Nanobody mutations against Bordetella bronchiseptica BtrV

The nanobody covers a mostly helical surface of BtrV, a putative anti-sigma factor antagonist. Leucine, isoleucine, valine and phenylalanine side chains lie there alongside serines and charged residues, and a few loop residues complete the site.

Target sequence: MKLTMDKIDGMLIACLQGVVNSANAEQLEAELAAQVDKGERRVVLDLGRLDYISSAGLRVVLLVAKQLRQVQGELVLCELKPHVREVFEISGFLSIFPVANSREAAAAAFKTALPR

Starting nanobody: EVQLVESGGGLVQPGGSLRLSCAASGFTFKYYLMSWVRQAPGKGLEWIGRILLEEFTGYNPSLKSLVTISRDNSKNTLYLQMNSLRAEDTATYYCARIVFVIDGGVKVQGVMDYWGQGTTVTVSS

Structure prediction before any mutation:
């Protein structure tokens, strides 16, 4: 699993690639939580290079979203591959997360959802 | 090895309440989507619901008002609270662990890969 981050227009873009499972979920949680602790509030999780996510990875996404909500931030997901989207559908995630088709669409969601 | 052990079943009167427990061992419980299913005598399996984290639940719509699923990740325990029990709720109740599998590279499916032995609930006057 590889996580890369970039900051664009006051948003943190976290790009997750490879596989997320029980072996690496704790490290992913720690890395994302650290960004929220540092003050990031508008986070885009780009899943366009993510091949698989287990329930351990789903747990991390829920925990980070919860942490952001507690500080009046928001998590937006984007670029879901078909199999990852199916995991999210089966687990009920699509009813509770903003999901965008691209990073650009995710940025637009923040402009309409949160004051600057 | 993965083990799931249900308990708390027994005889209960119509209108009564019962809380079932499922003790988990042999895996990192907090990482897994967990579920409850039941099987009435002579019937097929009926899904009750699932839970991830302590609070992210989904239920069979026909049972949603009658059941509550919870978990205590510090105790590796899954719970099923049942209220206003009726004779048709007589069944063996199982807890199960859910994983995602890709069937032939086409579709993702949620699969219950490990089950408990079950605990029997009898609702009778």
């Amino acid at each position: 699993m590889k996580l890369t981050m970039d900051k664009i227009d006051g948003m943190l873009i976290a790009c997750l690639q490879g596989v997320v499972n029980s072996a690496n979920a704790e490290q992913l949680e720690a890395e994302l939580a650290a960004q929220v602790d540092k003050g990031e509030r508008r986070v885009v999780l780009d899943l366009g290079r993510l091949d698989y996510i287990s329930s351990a990875g789903l747990r991390v996404v829920l925990l980070v979203a919860k942490q952001l909500r507690q500080v009046q931030g928001e998590l937006v997901l984007c670029e879901l591959k078909p199999h990852v989207r199916e995991v999210f559908e089966i687990s009920g995630f699509l009813s509770i997360f903003p999901v965008a088709n691209s990073r650009e669409a995710a940025a637009a969601a923040f402009k309409t959802a949160l004051p600057r | 090895e993965v083990q799931l052990v249900e308990s708390g079943g027994g005889l209960v009167q119509p209108g009564g309440s019962l809380r079932l427990s499922c003790a988990a061992s042999g895996f990192t419980f907090k990482y897994y989507l967990m579920s409850w299913v039941r099987q009435a005598p002579g019937k097929g399996l009926e899904w009750i619901g699932r839970i991830l984290l302590e609070e992210f639940t989904g239920y069979n719509p026909s049972l949603k008002s009658l059941v509550t699923i919870s978990r205590d990740n510090s105790k590796n325990t899954l719970y099923l609270q049942m209220n206003s029990l009726r004779a048709e709720d007589t069944a063996t109740y199982y807890c199960a662990r859910i994983v995602f599998v890709i069937d032939g590279g086409v579709k993702v499916q949620g699969v219950m890969d490990y089950w408990g032995q079950g605990t029997t609930v009898t609702v009778s006057s």

All structures and effects here come from comparing predicted complexes, and none is measured. Numbering is sequential along each chain and follows no antibody scheme. Mutations are always in the binder, and each round starts from the incumbent, the best design so far.

1. G110L puts a side chain on a CDR3 glycine that only grazes target I90. Predicted affinity holds about level, and the starting design stays. The leucine rests against I90, but binder F56 loses target S91 and G92, so gains and losses may cancel.

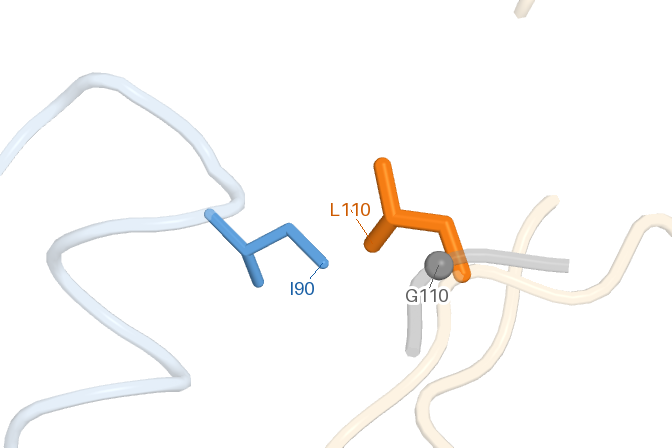
G110L beside target I90, with the old residue in gray, the new one in orange and target residues in blue. Each close-up shows one of several predicted models, with close polar atoms joined by dashes; a bond that most other predictions lack is treated as absent in the text.

2. K30E + I102R changes a CDR1 lysine lying against target R59 and a CDR3 isoleucine touching target H83. Predicted affinity rises slightly, making this the incumbent. E30 forms a salt bridge with R59, while R102 keeps the H83 contact. Turning repulsion into attraction is a plausible reason, though neither mutation is tested alone.

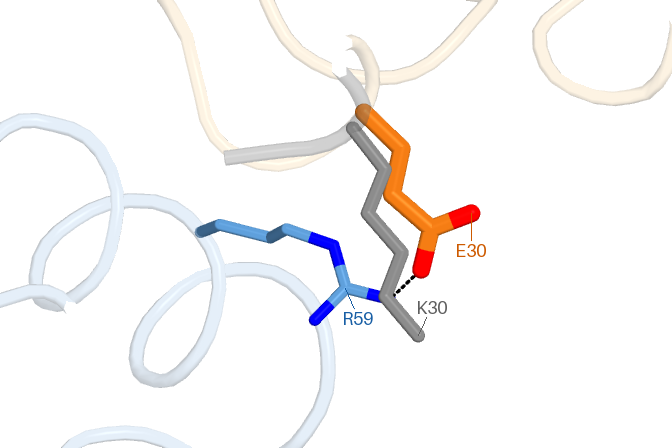
K30E with target R59.

3. Y31D replaces a CDR1 tyrosine that contacts target S22, A56 and R59 and makes backbone hydrogen bonds with S55 and A56. Predicted affinity falls sharply, and the tyrosine stays. The variant has no reliable modelled placement, so lost aromatic packing is only a possible explanation.

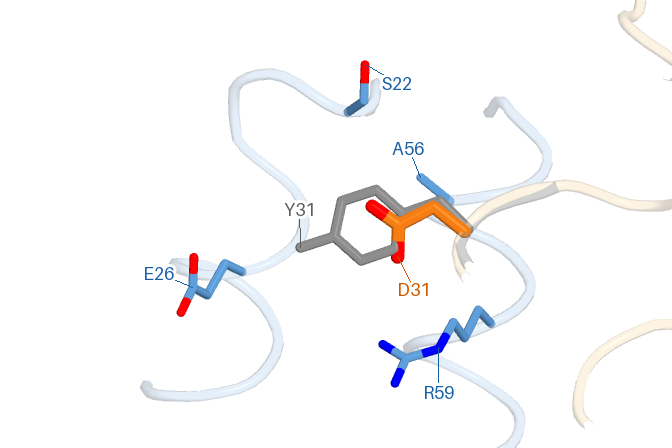
Y31D with target S22, E26, A56 and R59.

4. F100Y adds a hydroxyl to a CDR3 ring seated among target S55, L58, V87 and I90. The result is a fall in predicted affinity, so F100 is retained. Tyrosine keeps V87, I90 and a backbone hydrogen bond to target Y52, but loses S55 and L58. This largely nonpolar patch probably accommodates the hydroxyl poorly.

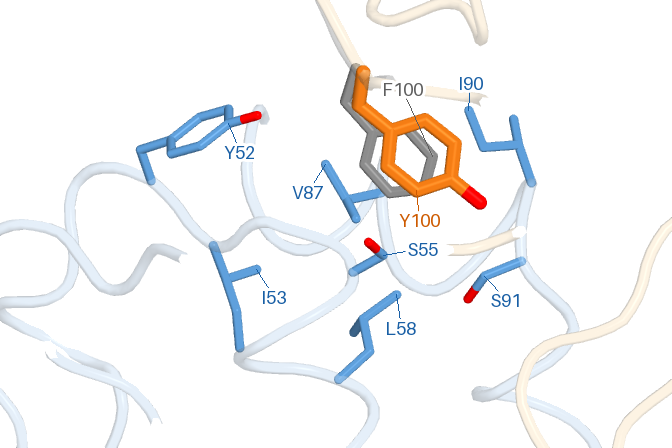
F100Y among target Y52, S55, L58, V87 and I90.

5. V108F enlarges a CDR3 valine that sits against target H83, E86 and V87, with a backbone hydrogen bond to E86. Predicted affinity falls a long way, and the mutation is dropped. No dependable binding geometry emerges; the ring may be too bulky to fit against this helix.

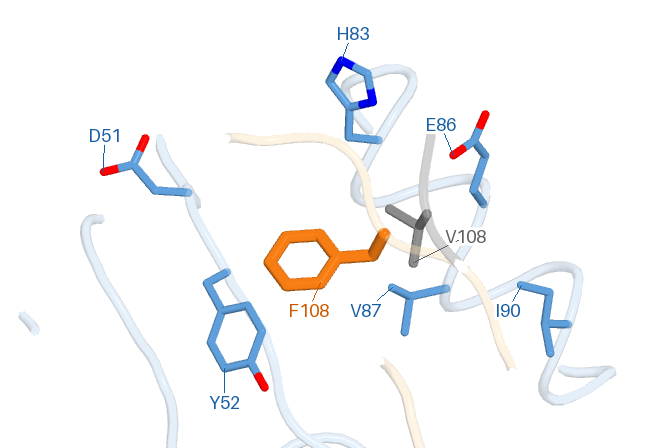
V108F with target Y52, H83, E86, V87 and I90.

6. V106Y puts an aromatic ring where a CDR3 valine only brushes target H83 and E86. With predicted affinity essentially unchanged, the incumbent stands. The tyrosine lies against target P82 and H83, but binder V108 loses its backbone hydrogen bond to E86, possibly offsetting the added packing.

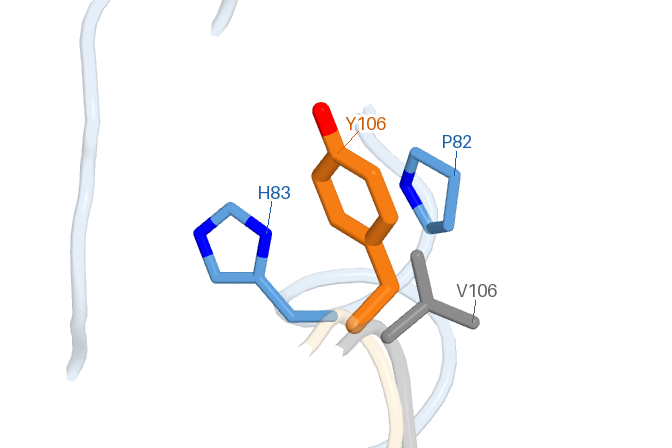
V106Y with target P82 and H83.

7. G110L returns, now on top of K30E + I102R, with the glycine still scarcely reaching target I90. Predicted affinity rises a little, and the leucine is carried forward. It again meets I90, while binder L33 and L52 pick up target F93. Extra nonpolar contact may help, but other contacts are lost, and the difference from round 1 has no clear explanation.

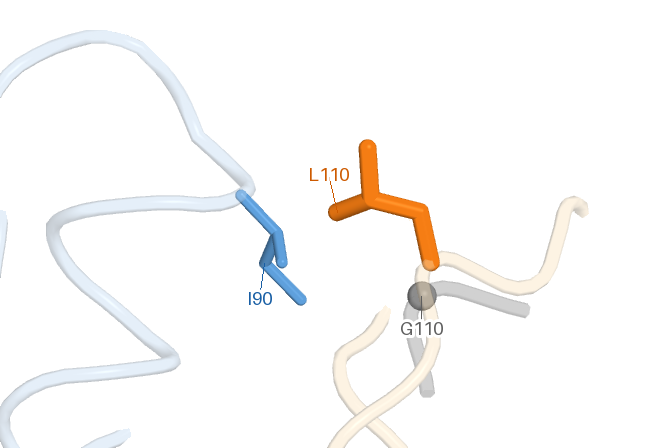
G110L with target I90.

8. G58T replaces a CDR2 glycine that has no consistent contact with BtrV. Predicted affinity rises, and T58 joins the incumbent. The threonine itself only skims target S91, but binder R50 gains a hydrogen bond to the backbone of target I90. The benefit may be indirect, with the less flexible residue steadying CDR2.

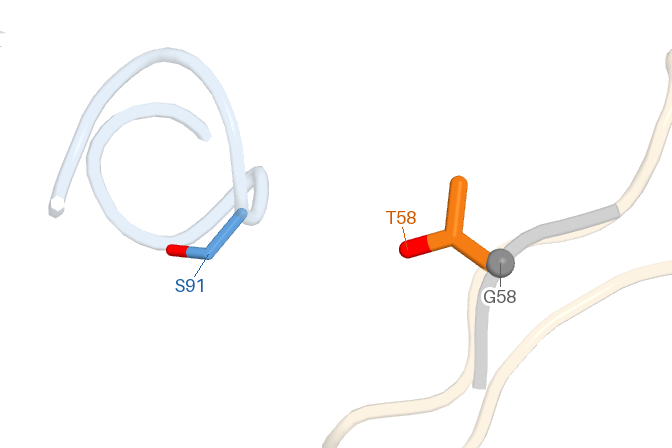
G58T with target S91.

9. K107R swaps one positive side chain for another at a CDR3 position in marginal contact with target E86. Predicted affinity probably falls, so the lysine remains. Arginine makes a salt bridge with E86, while binder F100 loses target L58. The ion pair may not repay that lost packing.

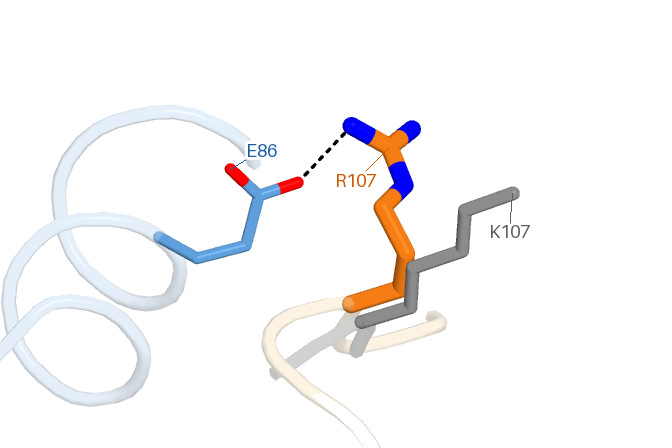
K107R with target E86.

10. V106T puts a hydroxyl in place of a methyl on a valine that now rests on target P82. A fall in predicted affinity is likely, and the incumbent is unchanged. Threonine keeps the P82 contact and nothing is lost elsewhere, so the contacts do not explain the result.

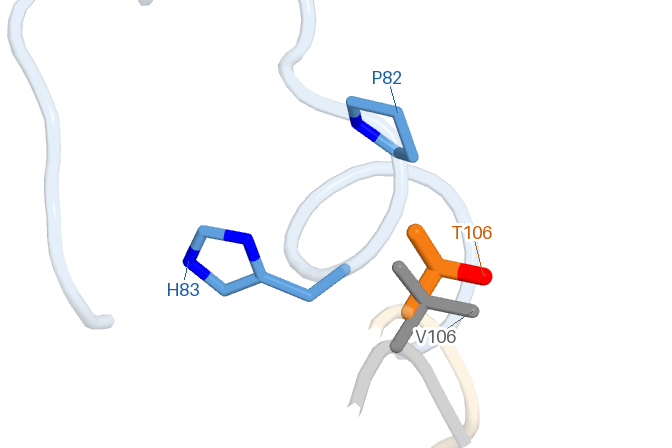
V106T with target P82 and H83.

11. V108R introduces a long, charged side chain where valine contacts target E86 and V87. Predicted affinity falls steeply, and valine is kept. The binder cannot be placed with confidence. Together with V108F, this suggests limited room, even for a residue whose charge complements E86.

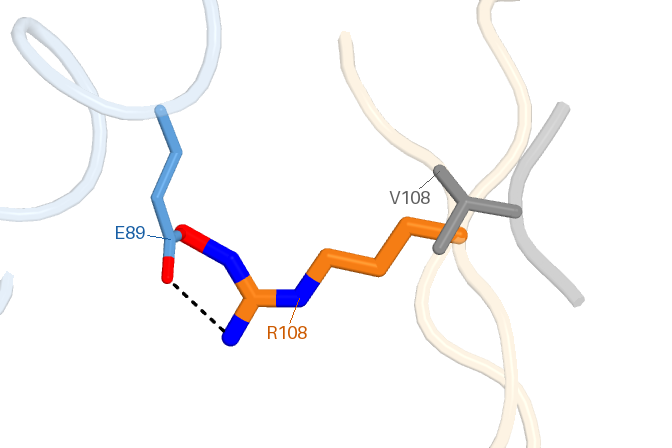
V108R with target E89, the old binder laid onto the new pose.

12. Y32H changes a CDR1 tyrosine that makes only glancing contact with target S55. Predicted affinity falls, leaving Y32 in place. Histidine touches S55 just as lightly, but binder F100 loses target L58. The tyrosine might help support the neighbouring CDR3 loop.

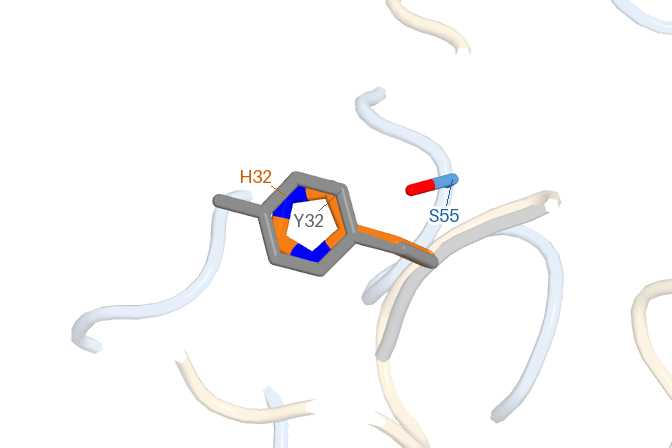
Y32H with target S55.

13. R50V shortens a CDR2 arginine that lies against target S91 and hydrogen-bonds to the backbone of I90 and S91. Here predicted affinity falls, and the arginine stays. Valine hardly reaches S91, and its side chain cannot donate hydrogen bonds. Binder T58 gains a bond to the S91 backbone, apparently too little compensation, and binder F56 loses target L62.

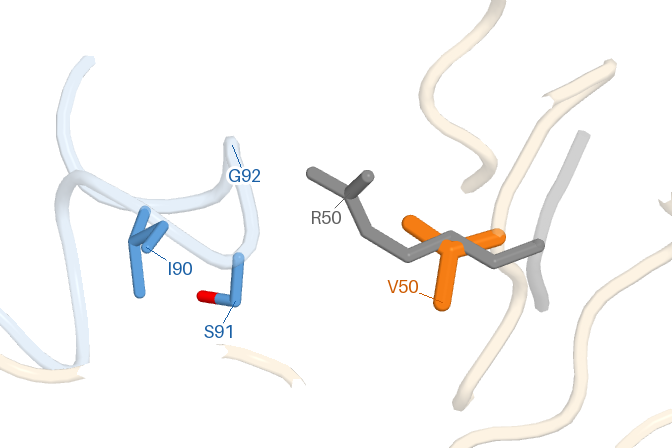
R50V with target I90, S91 and G92.

14. Y31D + V106G removes both the ring lying on target S22 and A56 and the valine side chain on target P82. Predicted affinity barely moves, and the pair is not adopted. D31 keeps the backbone bonds and A56 contact and hydrogen-bonds to S22. G106 only grazes target E86, which now forms a salt bridge with binder K107. These new polar contacts may balance the lost packing.

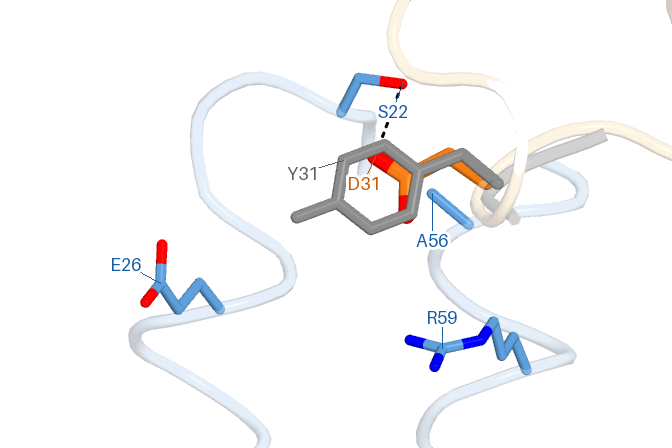
Y31D, from the paired mutation, with target S22, E26, A56 and R59.

15. Y31D is now made alone, again replacing the tyrosine on target S22 and A56. The fall in predicted affinity is large, and the incumbent stays. D31 keeps the backbone bonds and A56 contact and forms a salt bridge with target R59, but makes no bond to S22. Binder E30 loses its backbone hydrogen bond to R59 and sits near target E26, so crowded negative charge may contribute. Comparison with round 14 implies that V106G offsets the cost, perhaps by letting CDR3 settle differently.

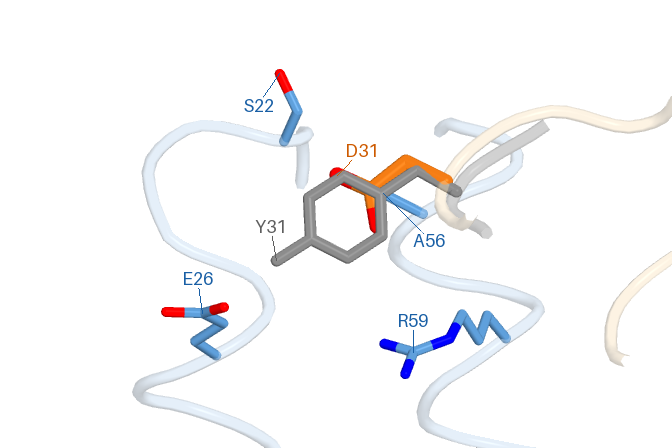
Y31D alone, with target S22, E26, A56 and R59.

The best design is the incumbent from round 8, carrying K30E + G58T + I102R + G110L. Its predicted affinity is far above that of the start, and its interface is modelled with moderate confidence.

Final nanobody: EVQLVESGGGLVQPGGSLRLSCAASGFTFEYYLMSWVRQAPGKGLEWIGRILLEEFTTYNPSLKSLVTISRDNSKNTLYLQMNSLRAEDTATYYCARIVFVRDGGVKVQLVMDYWGQGTTVTVSS

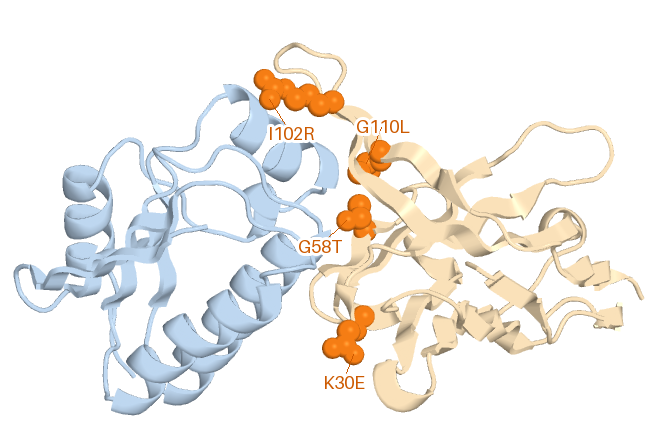
The final complex, with BtrV in pale blue, the binder in pale orange and side chains that differ from the start as orange spheres.

Against BtrV, the predictions favor a nonpolar core. Binder L52, L53 and F56 surround target L62, although none is varied here. Binder F100 spans target L58, V87 and I90 and is preferred to tyrosine. A compact valine suits binder position 108, and leucine at 110 adds a small benefit that depends on the rest of the sequence.

Around that core, the predictions favor an arginine at binder position 50 to reach the target backbone, threonine over glycine at 58, and tyrosines at 31 and 32. Binder E30, facing target R59, and binder R102, on target H83, are supported only as a pair.

The changes to avoid in the binder, by these predictions, are large side chains at 108 and aspartate at 31 as a lone mutation. A new salt bridge does not ensure higher predicted affinity, so check which existing contacts are lost when it forms.